Designing a nanobody against HPr

The target is HPr from Lachnospiraceae, a small phosphocarrier protein of the bacterial sugar uptake system. The binder is a 121-residue nanobody.

Target sequence: MVEGVARISNPTGLHARSASQFTHFTNKFKCKIHLVQDDVISNAKSILNVLVLGLEQGMDVTVRVDGPNEKNVLKEVINYIETLED

Starting nanobody: EVQLVESGGGLVQPGGSLRLSCAASGSVSNVIVQAWYRQAPGKGRELVAGIFSDGTIYYADSVKGRFTISRDNAKNTLYLQMNSLRPEDTAVYYCAFAIQRGGTPVLRSYWGQGTLVTVSS

A model of the two together, with the target as the first chain:
């Protein structure tokens, strides 16, 4: 299991459309992927979890990856989040 | 401007049942997700069950078949019926509403203060 921090930089953050696109992206990997903020641990493959997390511009979120190729998957997920565009 | 208050927690023996309620007050409109989370001692807060605005329901695998989420939109109240309770269900249970602000795709999440459920002999 590996962790890293991603920063949300796009103005609208992870809203309904971008949250759906994000979960399609994360579902490509076999790893367990979680987003952690404060005490909340959210399955990054679940759109419901991502929506309730309420990630807005300027927030940091911890990405937790556990499984095959976890270090590379972590880098890909962090890059995806940090390069979100509206 | 939205307040959520959970109720219905308590002490129950294994195999017992409890019904949780979450009452929402304030400017409650455009609710996209209504959900129950729980936080066991020394653990993070994790999703238990949720309902989308279109009525689609999700359950965590650990509670499928034992818990039932429901809502009364006229009263802005969310429910969780918990049956066949086990010691590992012991946690503080929180409700959360994710609400879309008018004119933007941004969601804002509101959380209650939690209600304690203890399952013990």
């Amino acid at each position: 299991m590996v962790e890293g921090v991603a920063r949300i930089s796009n103005p609208t953050g992870l809203h309904a459309r971008s949250a759906s696109q994000f979960t399609h992206f994360t579902n490509k990997f076999k790893c367990k992927i979680h987003l952690v903020q404060d005490d909340v641990i959210s399955n990054a493959k679940s759109i419901l979890n991502v929506l309730v997390l309420g990630l807005e511009q300027g927030m940091d979120v911890t990405v937790r990856v556990d499984g095959p190729n976890e270090k590379n998957v972590l880098k890909e997920v962090i890059n995806y989040i940090e390069t979100l565009e509206d | 401007e939205v307040q959520l208050v959970e109720s219905g927690g308590g002490l129950v023996q294994p195999g017992g049942s409890l019904r949780l309620s979450c009452a929402a007050s304030g400017s409650v409109s455009n609710v996209i997700v209504q959900a129950w989370y729980r936080q066991a001692p020394g653990k993070g807060r994790e999703l238990v069950a949720g309902i989308f605005s279109d009525g689609t329901i999700y359950y965590a695998d650990s509670v499928k078949g034992r818990f039932t989420i429901s809502r009364d939109n006229a009263k802005n109240t969310l429910y969780l019926q918990m049956n066949s309770l086990r010691p590992e269900d012991t946690a503080v249970y929180y409700c959360a509403f994710a609400i879309q602000r008018g004119g933007t795709p941004v969601l804002r999440s509101y959380w209650g203060q939690g209600t304690l459920v203890t399952v013990s002999s």

The site centers on the target's helical Ile47, Leu48, Asn49, Leu51, Val52 and Leu53, flanked by strand residues Val40 and Ile41 and loop residues including Thr12, His15, Asp39, Ser46, Gly54 and Glu56. Numbering runs sequentially along each chain, without an antibody scheme. Nothing is measured in a lab: every structure and every effect is computed. Each design is compared with the baseline, the best so far, which is initially the starting nanobody.

The first design combines Ala35→Tyr, Phe52→Ile, Leu107→Ile and Ser109→Arg, and ranks far worse. In the baseline, Phe52 rests on target Ile47 and Leu48, Leu107 meets target Leu51, and Ser109 hydrogen-bonds to the backbone of target Val52. Ala35 grazes target Leu48 and Val52, so tyrosine may be too large there, but the variant has no reliable placement to inspect.

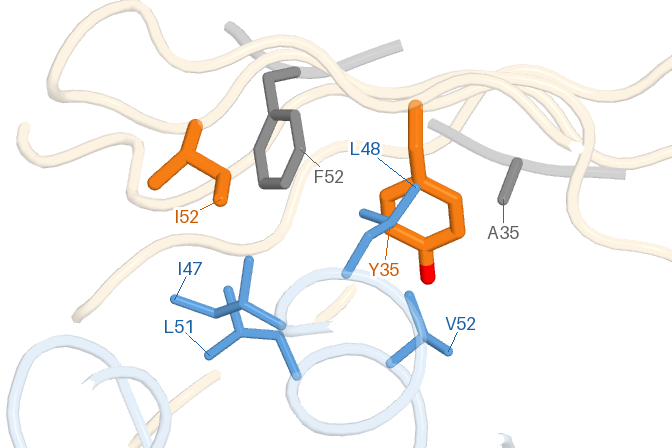
Phe52→Ile and Ala35→Tyr near target Ile47, Leu48, Leu51 and Val52, with old side chains gray, new ones orange and target residues blue. Here and below, any dashes link polar atoms that lie close in one sampled model; only those that persist from model to model count as bonds in the text.

With Tyr58→Val in CDR2 and Val106→Ala in CDR3, predicted binding is improved. Valine settles against target Leu48, which tyrosine only brushed. Alanine keeps the contact with target Thr12 and gives up target Glu56, while binder Ser109 gains a hydrogen bond to the backbone of target Gly54. The smaller side chains may allow closer seating, though neither can be credited alone. Both enter the baseline.

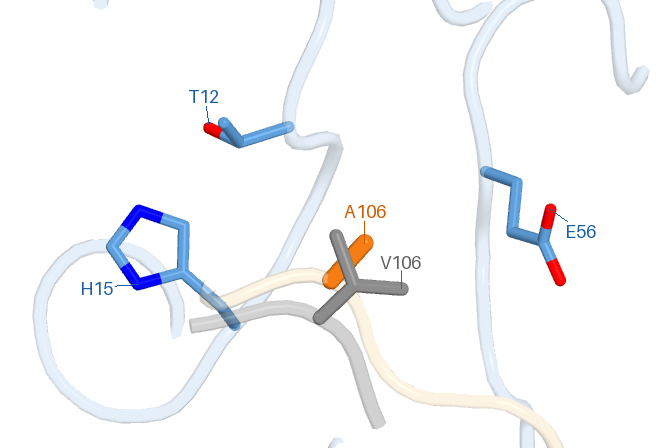
Val106→Ala beside target Thr12, His15 and Glu56.

Leu107→Met with Ser109→Ala scores below the baseline. Methionine lies against target His15, where leucine lay against target Leu51. Alanine has no hydroxyl, so the hydrogen bonds to the backbone of target Val52 and Gly54 disappear. A salt bridge from binder Arg101 to target Glu56 also goes, suggesting that CDR3 loosens more widely.

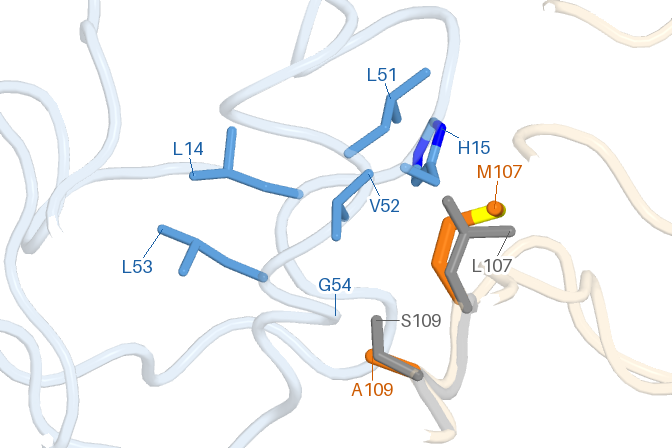
Leu107→Met and Ser109→Ala near target His15, Leu51, Val52 and Gly54.

Ile51→Met, Phe52→Tyr, Ala98→Asp and Arg108→Leu together are predicted to diminish binding sharply. No dependable complex emerges. Of the four original residues, only Phe52 makes substantial contact. Ala98, however, sits at the edge of target Leu51 and Val52, and placing a charge against such nonpolar groups is one plausible cost.

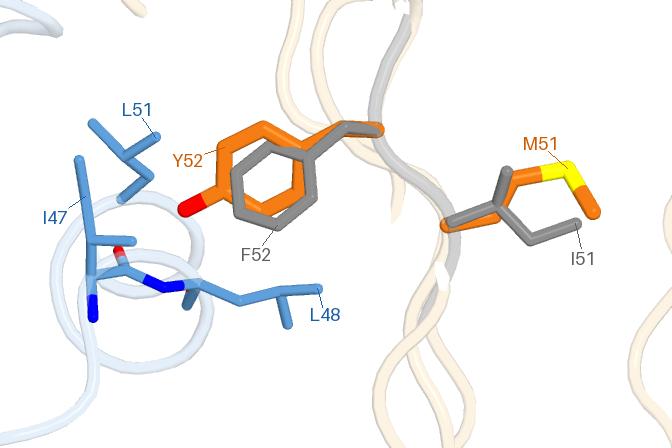
Phe52→Tyr and Ile51→Met, laid onto the earlier design's pose, near target Ile47, Leu48 and Leu51.

Phe52→Met plus Ser109→Arg ranks worse. Methionine preserves the contacts with target Ile47 and Leu48. Arginine trades serine's two backbone partners for hydrogen bonds to target Gln37 and the backbone of target Leu53, and leans on target Val52 and Leu53. Meanwhile binder Arg101 loses its salt bridge and binder Trp111 leaves target Val52. New contacts evidently need not repay what they displace.

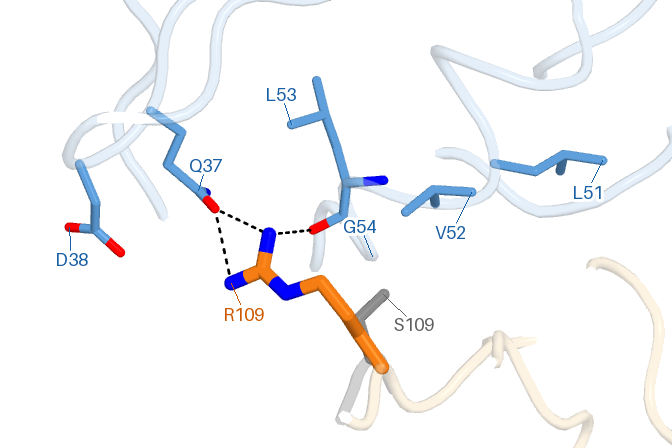
Ser109→Arg near target Gln37, Val52, Leu53 and Gly54.

For Val33→Gly and Arg101→Thr, predicted binding is greatly reduced, and the nanobody cannot be placed with confidence. Val33 in CDR1 touches target Leu48, Leu51 and Val52 at once, and glycine has no side chain to fill that space. Threonine cannot replace the salt bridge to target Glu56. Either loss could matter.

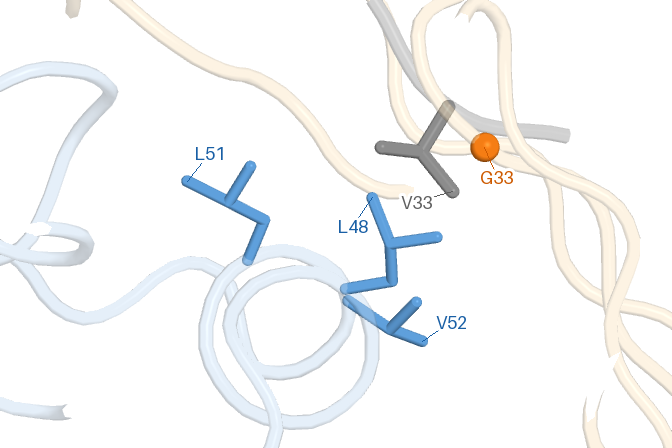
Val33→Gly beside target Leu48, Leu51 and Val52.

The next design carries Val33→Ser, Gly50→Lys, Thr104→Asn and Ala106→Met, and scores far below the baseline. Its binding geometry is unresolved. Serine puts a polar group where valine met the hydrophobic helix, and lysine adds bulk and charge close to target Leu48. These seem likelier liabilities than the two changes near target Thr12, but that is an inference.

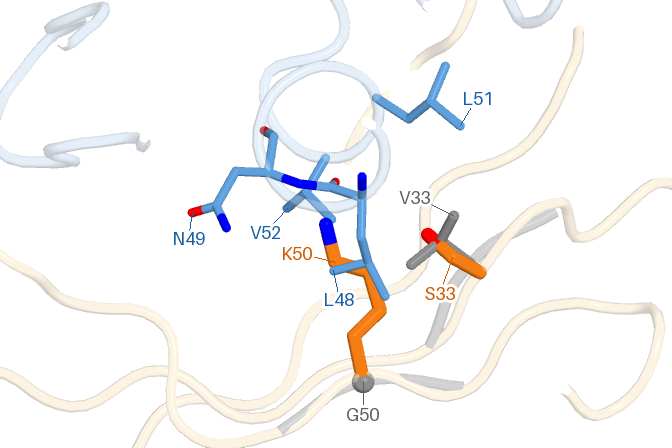
Val33→Ser and Gly50→Lys, laid onto the earlier design's pose, near target Leu48, Asn49, Leu51 and Val52.

Arg101→Lys with Gly102→Pro is predicted to boost binding. Lysine keeps the salt bridge to target Glu56, and position 102 has no persistent target contact before or after. The contacts therefore do not explain the gain, although proline may stiffen CDR3 in a useful shape. Both substitutions are carried forward.

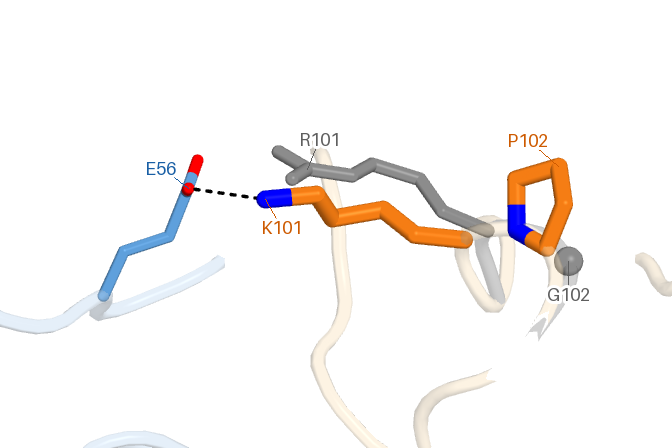
Arg101→Lys and Gly102→Pro with target Glu56.

Phe52→His and Ser109→Arg give a design that ranks far worse. The more polar histidine retains target Leu48 but loses target Ile47, and arginine again abandons serine's partners for target Gln37 and Leu53. The framework suffers too: binder Tyr37 loses a hydrogen bond to target Asn49, binder Arg45 its salt bridge to target Asp39, and binder Leu47 its contact with target Leu48. This spread suggests that the whole nanobody shifts.

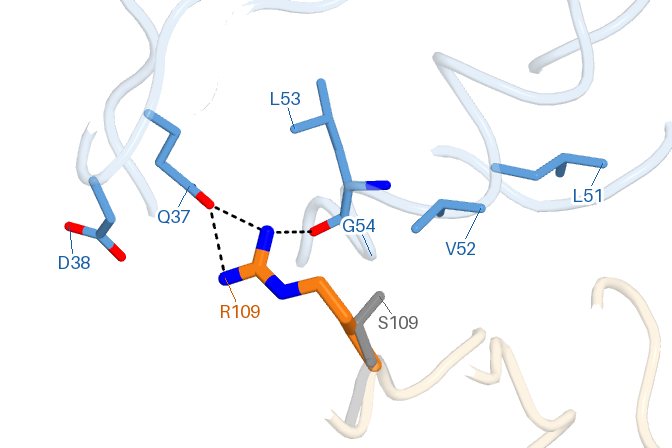
Ser109→Arg shown with target Gln37, Val52, Leu53 and Gly54.

With Ile32→Tyr and Ser109→Asp, predicted binding is much reduced, and no trustworthy arrangement is found. Ile32 only skims target Leu51. Serine's hydroxyl can donate a hydrogen bond to backbone carbonyls, whereas charged aspartate cannot and would be repelled by them. That may explain the result, though the bulky tyrosine could contribute.

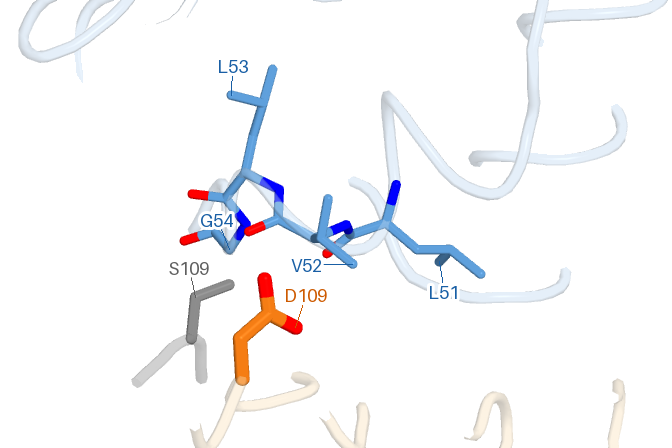
Ser109→Asp near target Leu51, Val52, Leu53 and Gly54.

Ala96→Pro with Pro105→Arg leaves predicted binding essentially unchanged. Proline at 96 makes fuller contact with target Val52 than alanine did. Arginine at 105 keeps target His15 but loses target Thr12 and brings its positive charge near target Arg17. A gain and a cost may cancel, and the baseline stays.

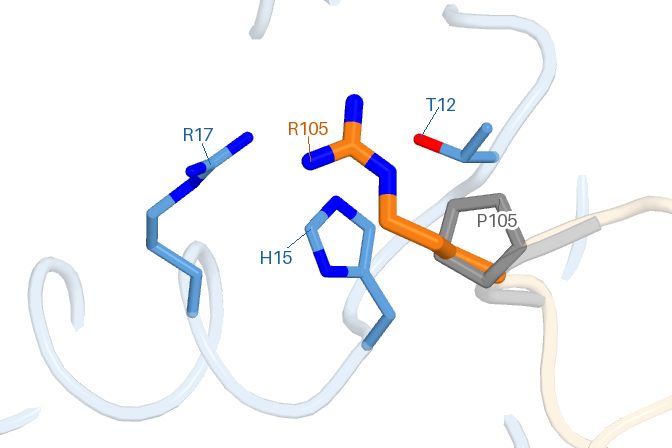
Pro105→Arg near target Thr12, His15 and Arg17.

Phe52→Leu, Asp54→Ser, Val58→Thr and Ala106→Gly score about level with the baseline. Leucine holds target Leu48 while releasing target Ile47. Thr58 only grazes target Leu48, Gly106 only grazes target Thr12 and His15, and binder position 54 has no lasting contact either way. These thinner contacts seem tolerable together, but the set is not adopted.

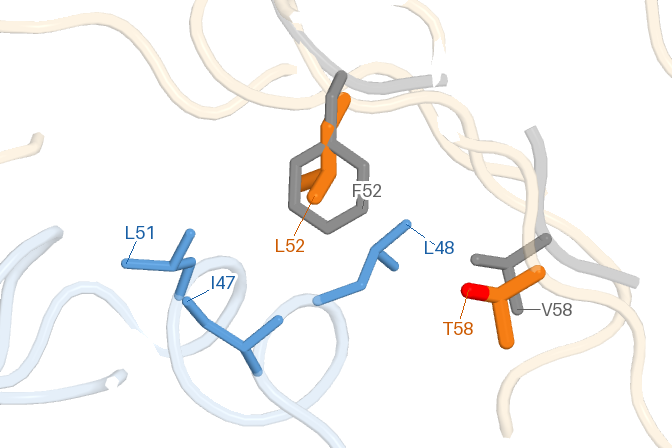
Phe52→Leu and Val58→Thr near target Ile47, Leu48 and Leu51.

Val58→Gly with Pro105→Phe ranks far worse. Glycine nearly loses target Leu48, and phenylalanine keeps target His15 but not Thr12. Binder Phe52 gains target Leu51, yet binder Tyr37 loses its bond to target Asn49 and binder Leu47 comes off target Leu48. Similar local losses at 58 and 105 occurred in the two neutral designs, so the framework disturbance may be the more telling change.

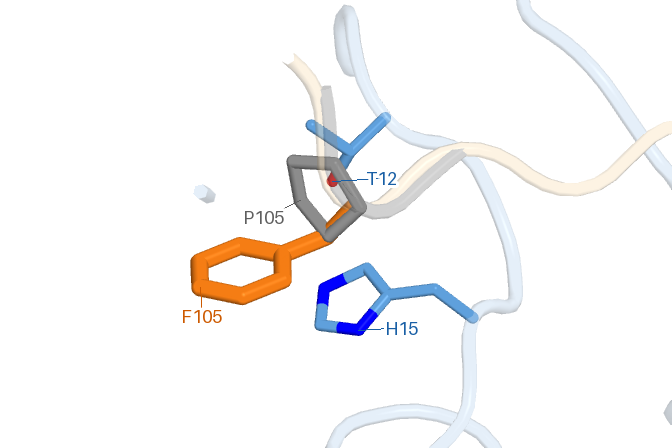
Pro105→Phe beside target Thr12 and His15.

Ile32→Met, Val33→Phe, Ala96→Leu and Leu107→Phe are predicted to diminish binding greatly. Val33 already fits against three target helix residues, and Leu107 now spans target His15 and Leu51, while Ile32 and Ala96 lie at the fringe of target Leu51 and Val52, respectively. Larger groups may overcrowd this surface despite being hydrophobic, though the model yields no credible complex to check.

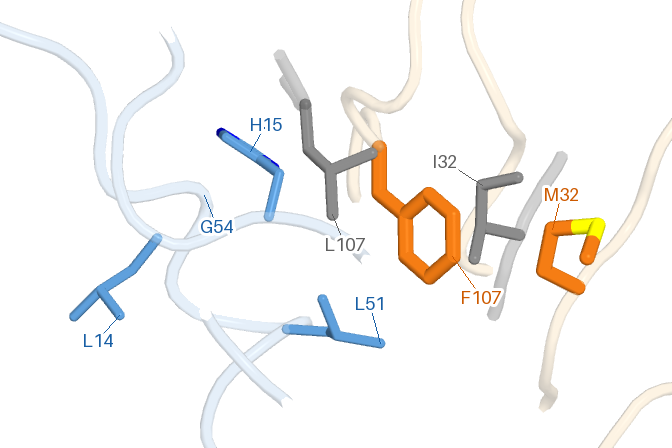
Leu107→Phe and Ile32→Met near target Leu14, His15, Leu51 and Gly54.

Gln34→Met, Phe52→Leu, Asp54→Ser and Val58→Glu score above the baseline. Leucine again keeps target Leu48 without Ile47, and binder positions 34 and 54 have no steady contacts before or after. Glutamate exchanges valine's contact with target Leu48 for a hydrogen bond to target Ser46, whose hydroxyl suits a carboxylate. Since Leu52 and Ser54 also appeared in a neutral design, this bond is an attractive explanation, but Met34 or retaining Ala106 could matter too. All four are carried forward.

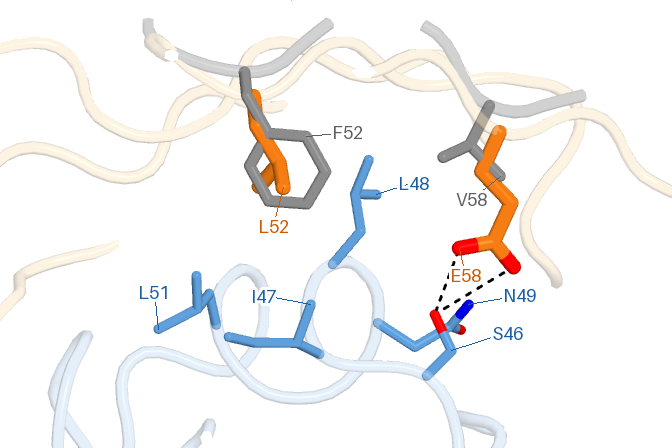
Phe52→Leu and Val58→Glu near target Ser46, Ile47, Leu48 and Asn49.

Ala35→Leu, Glu58→Tyr, Ala98→Val and Leu107→Asn rank far worse. Leu35 presses on target Leu48 and Val52, and Val98 on target Val52, where the alanines made only glancing contact. Tyr58 meets target Leu48 but forfeits the Ser46 bond, and polar Asn107 retains only faint contact with target His15 and Leu51. Binder Val33 loses target Leu51 and Val52, and binder Tyr37 loses target Val40, so the added bulk may prop the interface apart.

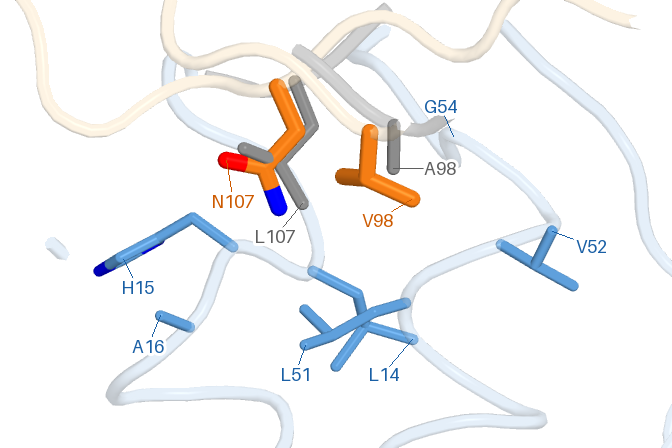
Leu107→Asn and Ala98→Val near target His15, Ala16, Leu51 and Val52.

The best design overall carries Gln34→Met, Phe52→Leu, Asp54→Ser, Tyr58→Glu, Arg101→Lys, Gly102→Pro and Val106→Ala. It ranks far better than the starting nanobody, and its interface is predicted with confidence.

Final nanobody: EVQLVESGGGLVQPGGSLRLSCAASGSVSNVIVMAWYRQAPGKGRELVAGILSSGTIEYADSVKGRFTISRDNAKNTLYLQMNSLRPEDTAVYYCAFAIQKPGTPALRSYWGQGTLVTVSS

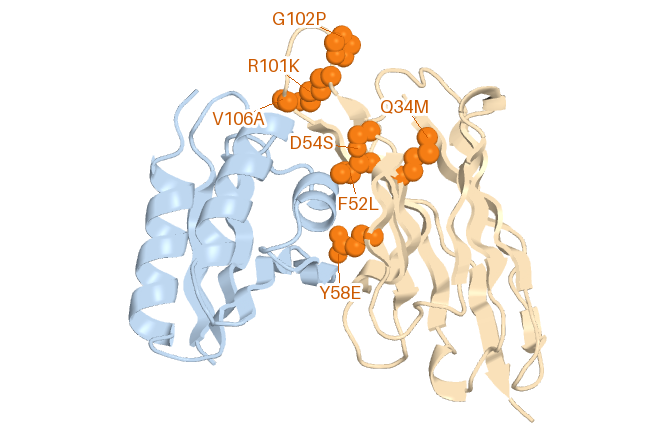
The final complex, with the target pale blue, the binder pale orange and the side chains that differ from the start as orange spheres.

The predictions favor a close, moderately sized hydrophobic cover for target Leu48, Leu51 and Val52, supplied by binder Val33, Leu47, Leu52 and Leu107, with small residues left at 35, 50 and 98. Binder Tyr37 and Trp111 extend that cover to target Val40, while Pro105 and Ala106 meet the loop bearing target Thr12 and His15.

Around this core, the predictions favor well-placed polar partners: Ser109 for the backbone of target Val52 and Gly54, a positive side chain at 101 for target Glu56, Glu58 for target Ser46, and Tyr37 for target Asn49. Binder Arg45 forms a salt bridge with target Asp39 and backbone hydrogen bonds with target Asp39 and Ile41. The changes to avoid are replacing Val33, Leu107 or Ser109, and adding bulk or charge at the small positions facing the helix. Every design that does so ranks worse, although each also carries other substitutions that may share the blame.